Q: The target is a SUF system NifU family Fe-S cluster assembly protein from Atopobiaceae: MAANDLYNAEFMDHVSHPDYKYQMDNPTVSHEGVNPSCGDELTFSVRIEDGKIAEAAFVGSGCAISQASADIMSDLMIDRTPEEAIELCKLFERMIRGEETDEAVLDQLEDANILHDIAHMPARVKCAELAWHTLEEMLEAHSSGSAATGASTTEDGADSERAEDGAASAKDGE
The starting design is a 72-residue minibinder: SRRAIYDALLEIMRREAERLVAEGVTSRNELRAEFLRELKRYERANGLRRYSALRNAAIEIFFDFVEAARAQ

Predicted starting complex, target first:
Amino acid sequence: MAANDLYNAEFMDHVSHPDYKYQMDNPTVSHEGVNPSCGDELTFSVRIEDGKIAEAAFVGSGCAISQASADIMSDLMIDRTPEEAIELCKLFERMIRGEETDEAVLDQLEDANILHDIAHMPARVKCAELAWHTLEEMLEAHSSGSAATGASTTEDGADSERAEDGAASAKDGE
Amino acid sequence: SRRAIYDALLEIMRREAERLVAEGVTSRNELRAEFLRELKRYERANGLRRYSALRNAAIEIFFDFVEAARAQ
Repeated sequence: MAANDLYNAEFMDHVSHPDYKYQMDNPTVSHEGVNPSCGDELTFSVRIEDGKIAEAAFVGSGCAISQASADIMSDLMIDRTPEEAIELCKLFERMIRGEETDEAVLDQLEDANILHDIAHMPARVKCAELAWHTLEEMLEAHSSGSAATGASTTEDGADSERAEDGAASAKDGE
Repeated sequence: SRRAIYDALLEIMRREAERLVAEGVTSRNELRAEFLRELKRYERANGLRRYSALRNAAIEIFFDFVEAARAQ
């Protein structure tokens, strides 16, 4: 099976006309993802309002697969809770590994399904997963209240989340 | 139908542009992000998937409505 099946018009549209490639003005949390094998260096940002991802965006450089995957992931995550987003990241990984094949389950991944052929290109799996691993890590750290790096960039940024209310300087609590 | 979809999209474009301008949102990135959020909600509610050409046109027209709302 030739790589041309992956690089169809739908895939190339996410590379050529990304909807979510820009610098976010007021992120709740941001995290850098790096894949040295492909030279990918991307920064992913989300803004969380009322417990949902109101905005998702990324910047940086990388191969076509990492770029398309980042754009597809950003689109999928809009208006999701962080918990839903984390589960979708895990589902994507199962799809790529061939561990989930139920079409009804995989429909939750929307356009990300076009990336399933990456399983036929093992050297490219890291490129496809970069955005999803980075977002998952970023959201899990944010949820646990661990010392998130540079996200909303101040612990007071974390204290501004409505879902956490009463956050005056106790925001790192746990 | 296709016509009903186009009519709904035009209404979303106009409504969101007027709302966001009235709320004082000035950042192009923020305006675009808020519009895309409402567009995603519409798409999911109607079982639609992303179509690049339609989305690009919708964003262009949305910003035309933003400019109209800013004028008055």
How does it sit?

A: Its second helix lies across target Y20, Y22 and I78 and the acidic residues around them. The following loop and the start of helix 3 reach target D13, D19 and D107. All structures and binding effects here come from computation, not measurement.

Q: Round 1 makes the binder swaps L36→Y, K40→R and R55→A. What happens?

A: Computed binding goes down sharply. Originally, L36 rests on target Y20, K40 forms salt bridges with target D75 and E110, and R55 pairs with target D19 and D75. The variant has no reliable placement, and no single swap can be blamed.

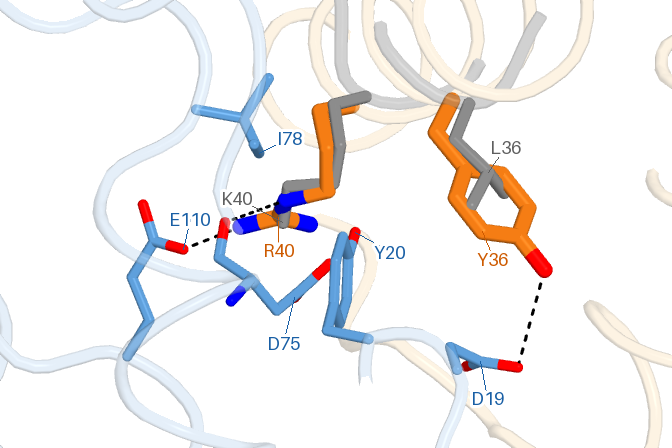
K40→R and L36→Y near target Y20, D75 and E110, with old side chains gray, new ones orange and target residues blue. Here and below, any dashes link polar atoms that lie close in one sampled model; the discussion ignores those that don't recur across predictions.

Q: What about M13→A, in helix 1?

A: Predicted binding is improved, and this becomes the parent sequence, the base for further swaps. Neither side chain keeps contact with the target, so contacts don't explain the gain.

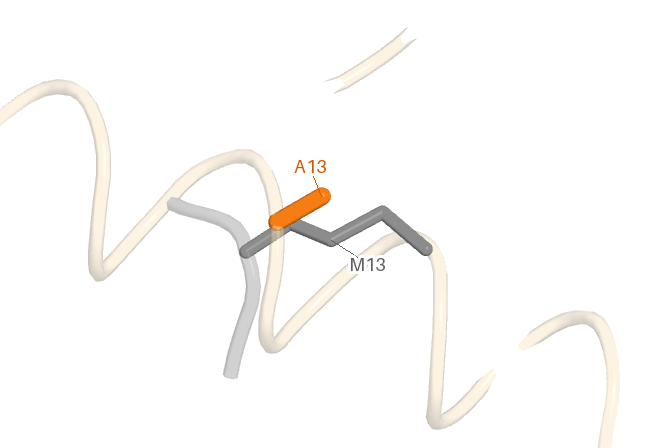
M13→A, with no target residue close enough to draw.

Q: And K40→S, in helix 2?

A: It scores far below the parent sequence. Lysine lies against target D75 and I78 while offering its charge to D75 and E110. Serine probably lacks both the reach and the charge, and no dependable pose emerges.

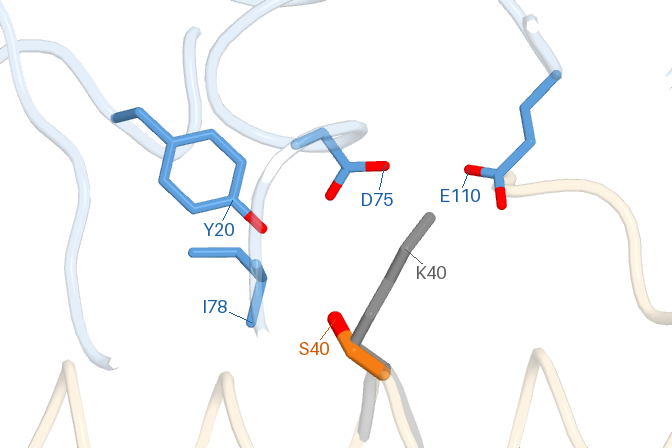
K40→S laid onto the earlier pose, near target D75, I78 and E110.

Q: Round 4 tries N56→D in helix 3. How does it fare?

A: It is predicted to bind worse. Asparagine grazes target D19, whereas aspartate only brushes target H17. A negative charge may be unwelcome beside this acidic patch.

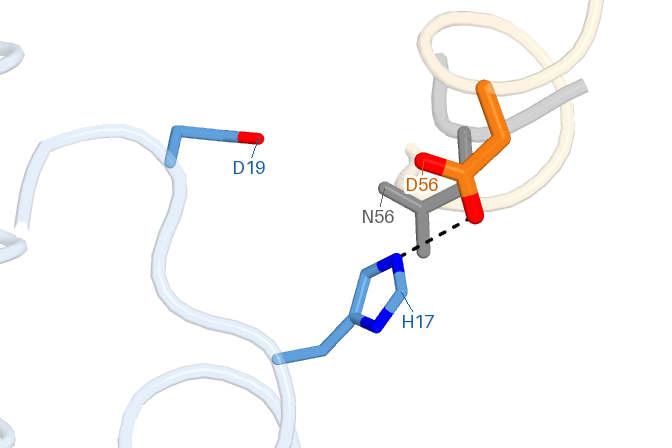
N56→D beside target H17 and D19.

Q: What does R55→L do next door?

A: Predicted binding is greatly reduced. Arginine bridges target D19 and D75, which uncharged leucine cannot do, and the binder's placement becomes uncertain. That suggests these salt bridges anchor the start of helix 3.

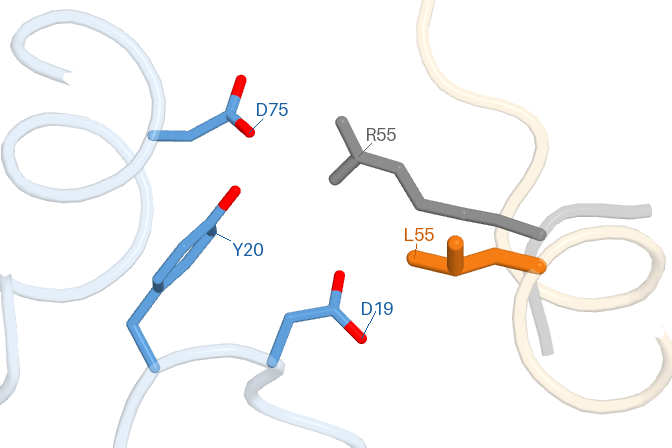
R55→L near target D19, Y20 and D75.

Q: Back at position 56, what about N56→R?

A: Computed binding goes up, and R56 joins the parent sequence. Where asparagine hardly reached target D19, arginine forms a salt bridge with target D13 and leans on H17. Its length and positive charge appear to suit the patch.

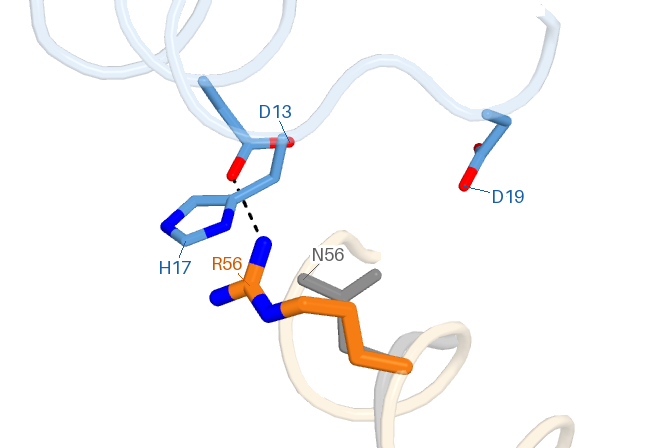
N56→R with target D13, H17 and D19.

Q: Round 7 is F65→L, farther along helix 3. The result?

A: It scores above the parent sequence and is kept. Neither residue steadily touches the target, so the interface offers no explanation.

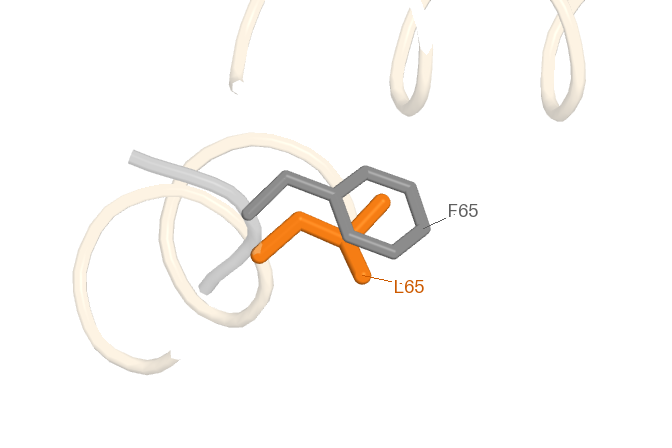
F65→L, with no target residue near enough to show.

Q: How do R37→F, K40→H and R44→D do together?

A: The variant is predicted to bind much worse. These helix 2 residues form a positive row: R37 pairs with target D79, K40 with target D75 and E110, and R44 with target E110. Binder R44 also hydrogen-bonds to the target backbone at L76 and I78. No convincing pose remains, plausibly because the row's charge is gone, though the swaps' shares can't be separated.

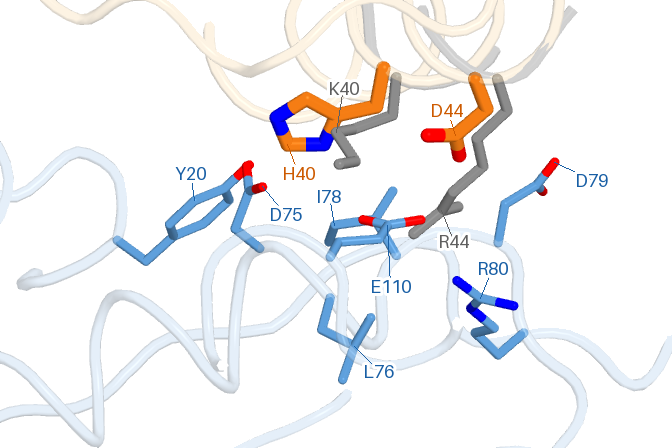
R44→D and K40→H laid onto the earlier pose, near target D75, L76, I78 and E110.

Q: And R49→E, S52→E and R55→L?

A: Computed binding goes down steeply. In the parent sequence, loop residue R49 pairs with target D107, S52 skims target E10 and D13, and R55 bridges target D19 and D75. The variant sits differently, with none of the new residues holding a contact. Added acids may be repelled, but R55→L is already very costly alone.

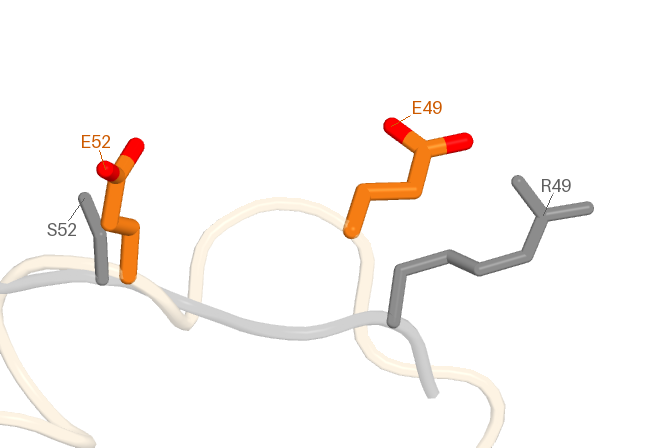
R49→E and S52→E, with the old binder laid onto the new pose and no target residue close enough to draw.

Q: Round 10 makes R41→Y in helix 2. What follows?

A: It scores well below the parent sequence. Tyrosine still lies against target D79, but a hydrogen bond replaces the salt bridge. Binder L36 gains contact with target D19, yet the loss is large, suggesting that charge matters at 41.

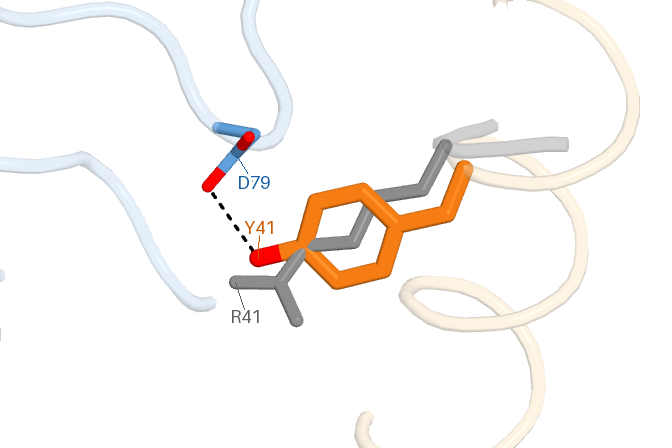
R41→Y beside target D79.

Q: What about N29→D, early in that helix?

A: Predicted binding is strongly reduced. Aspartate stays against target Y22 but loses the hydrogen bond to the target's Q23 backbone. The likely reason is that asparagine's amide can donate a hydrogen bond, while the similarly sized carboxylate cannot.

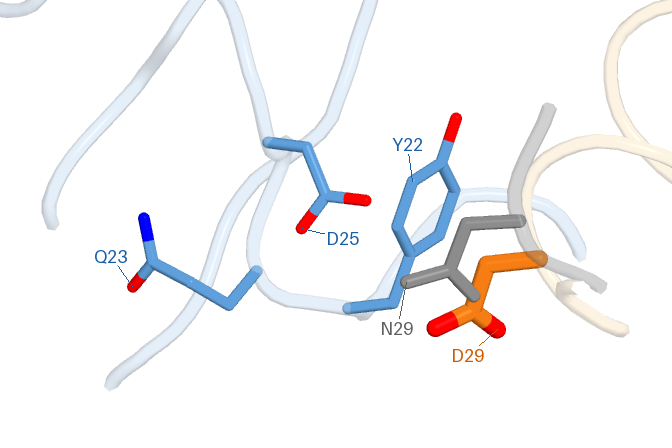
N29→D with target Y22, Q23 and D25.

Q: Round 12 combines E30→R, R32→M and L36→K. How does it compare?

A: It is predicted to bind worse. Binder E30 only grazed target D25, while R30 pairs with target E49 but presses against the target's positive R47. Methionine gives up R32's salt bridge and backbone hydrogen bond to target D19. Binder K36 stays on target Y20 and adds a hydrogen bond to the D19 backbone. Which swap tips the balance is unclear.

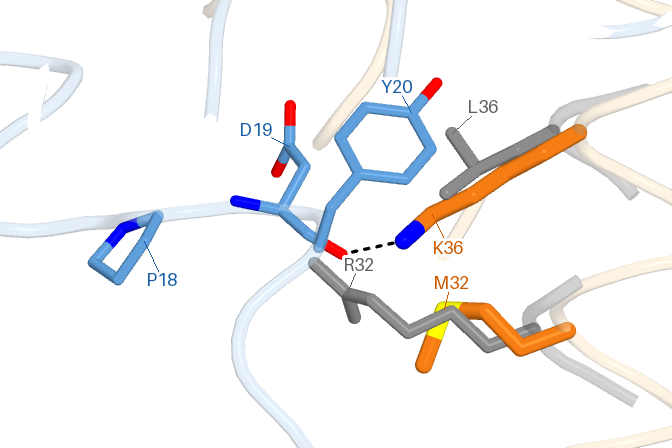
L36→K and R32→M near target P18, D19 and Y20.

Q: And A33→L, also in helix 2?

A: Computed binding goes down. Both residues touch target E55, but contacts shift elsewhere. Although some are gained, binder N29 loses its hydrogen bond to target Q23, and binder K40 and R41 lose packing against target I78 and D79, respectively. The extra bulk may nudge the helix out of its seat.

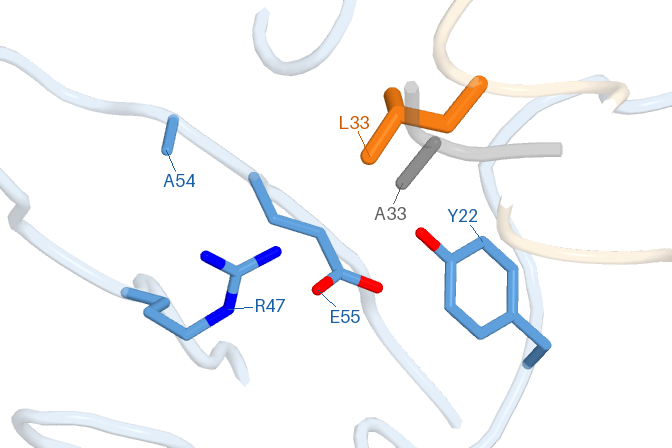
A33→L among target Y22, R47, A54 and E55.

Q: What does R56→D give?

A: It scores far below the parent sequence. Aspartate touches and hydrogen-bonds to target H17, but forfeits the salt bridge to target D13 and sits near the like-charged D19. Together with rounds 4 and 6, this points to a preference for positive charge.

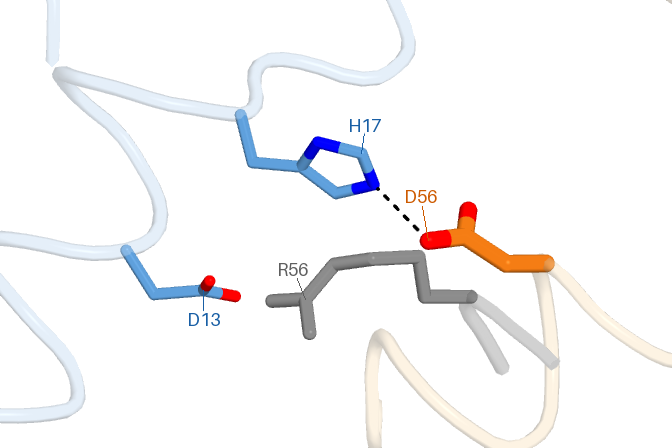
R56→D beside target D13 and H17.

Q: Round 15 brings R32→L, A45→R and Y51→N. What happens?

A: Predicted binding is improved, and all three enter the parent sequence. Position 32 trades its bonds to target D19 for leucine packing against target Y22. Position 45 still has no lasting contact, and loop residue N51 now brushes target E10. Meanwhile, binder S52 gains hydrogen bonds to target E10, and binder L36 touches target D19. Either the packing or the new bonds could help, but no swap is isolated.

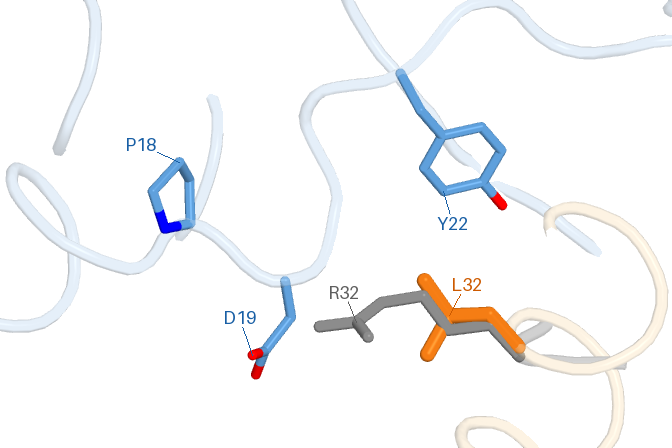
R32→L with target P18, D19 and Y22.

Q: How about R56→L?

A: That variant is predicted to bind far worse. Arginine's contacts with target D13 and H17 give way to an uncertain pose. Hydrophobic bulk apparently cannot stand in for a long, charged side chain here.

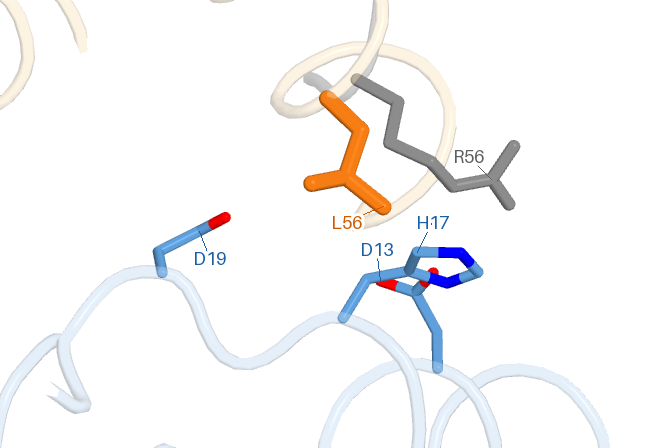
R56→L laid onto the earlier pose, near target D13, H17 and D19.

Q: And E30→L, in helix 2?

A: Predicted binding is essentially unchanged, so the parent sequence stays. Glutamate has no steady partner here, and leucine only skims target D25 and R47, consistent with a position on the interface's rim.

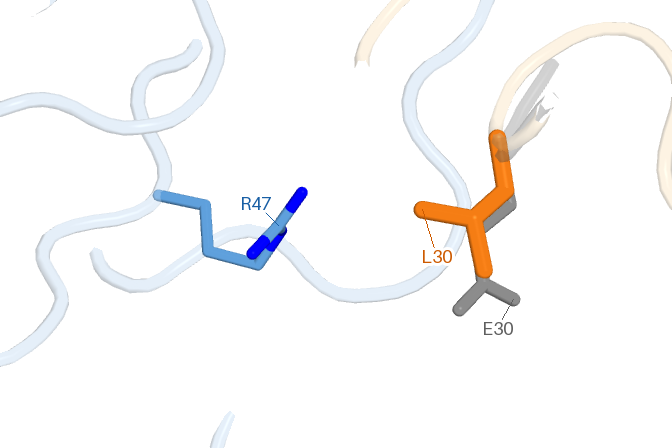
E30→L beside target R47.

Q: Which design ranks highest overall?

A: The round 15 design, carrying M13→A, R32→L, A45→R, Y51→N, N56→R and F65→L. It is predicted to bind far better than the start, with a confidently modelled interface.
Its sequence is: SRRAIYDALLEIARREAERLVAEGVTSRNELLAEFLRELKRYERRNGLRRNSALRRAAIEIFFDLVEAARAQ

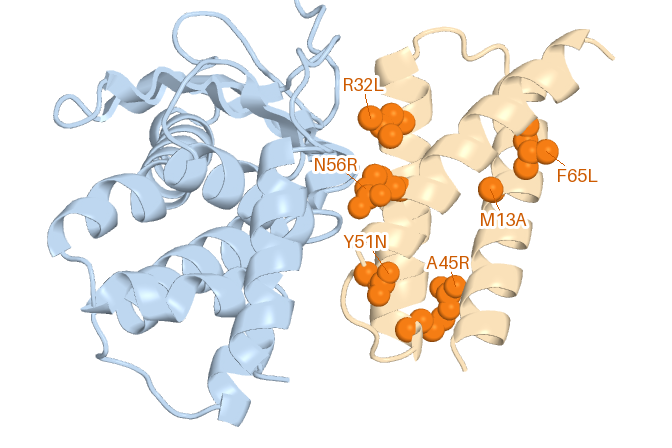
The whole final complex, with the target pale blue, the binder pale orange and side chains that differ from the start as orange spheres.

Q: So what does this target want from a binder?

A: The predictions favor long, positive side chains facing its acids. Single swaps support binder K40 against target D75 and E110, binder R41 against D79, binder R55 against D19 and D75, and binder R56 against D13. Binder R37, R44 and R49 also form salt bridges, though they are changed only in groups.

Early in helix 2, the predictions favor a hydrogen-bond donor such as asparagine at 29 and a small residue at 33. Leucines at 32 and 36 cover target Y22 and Y20 in the best design, with less direct support. They disfavor aspartate at 29 or 56, added bulk at 33, and neutral replacements at 40, 41, 55 or 56, even ones that still touch the target.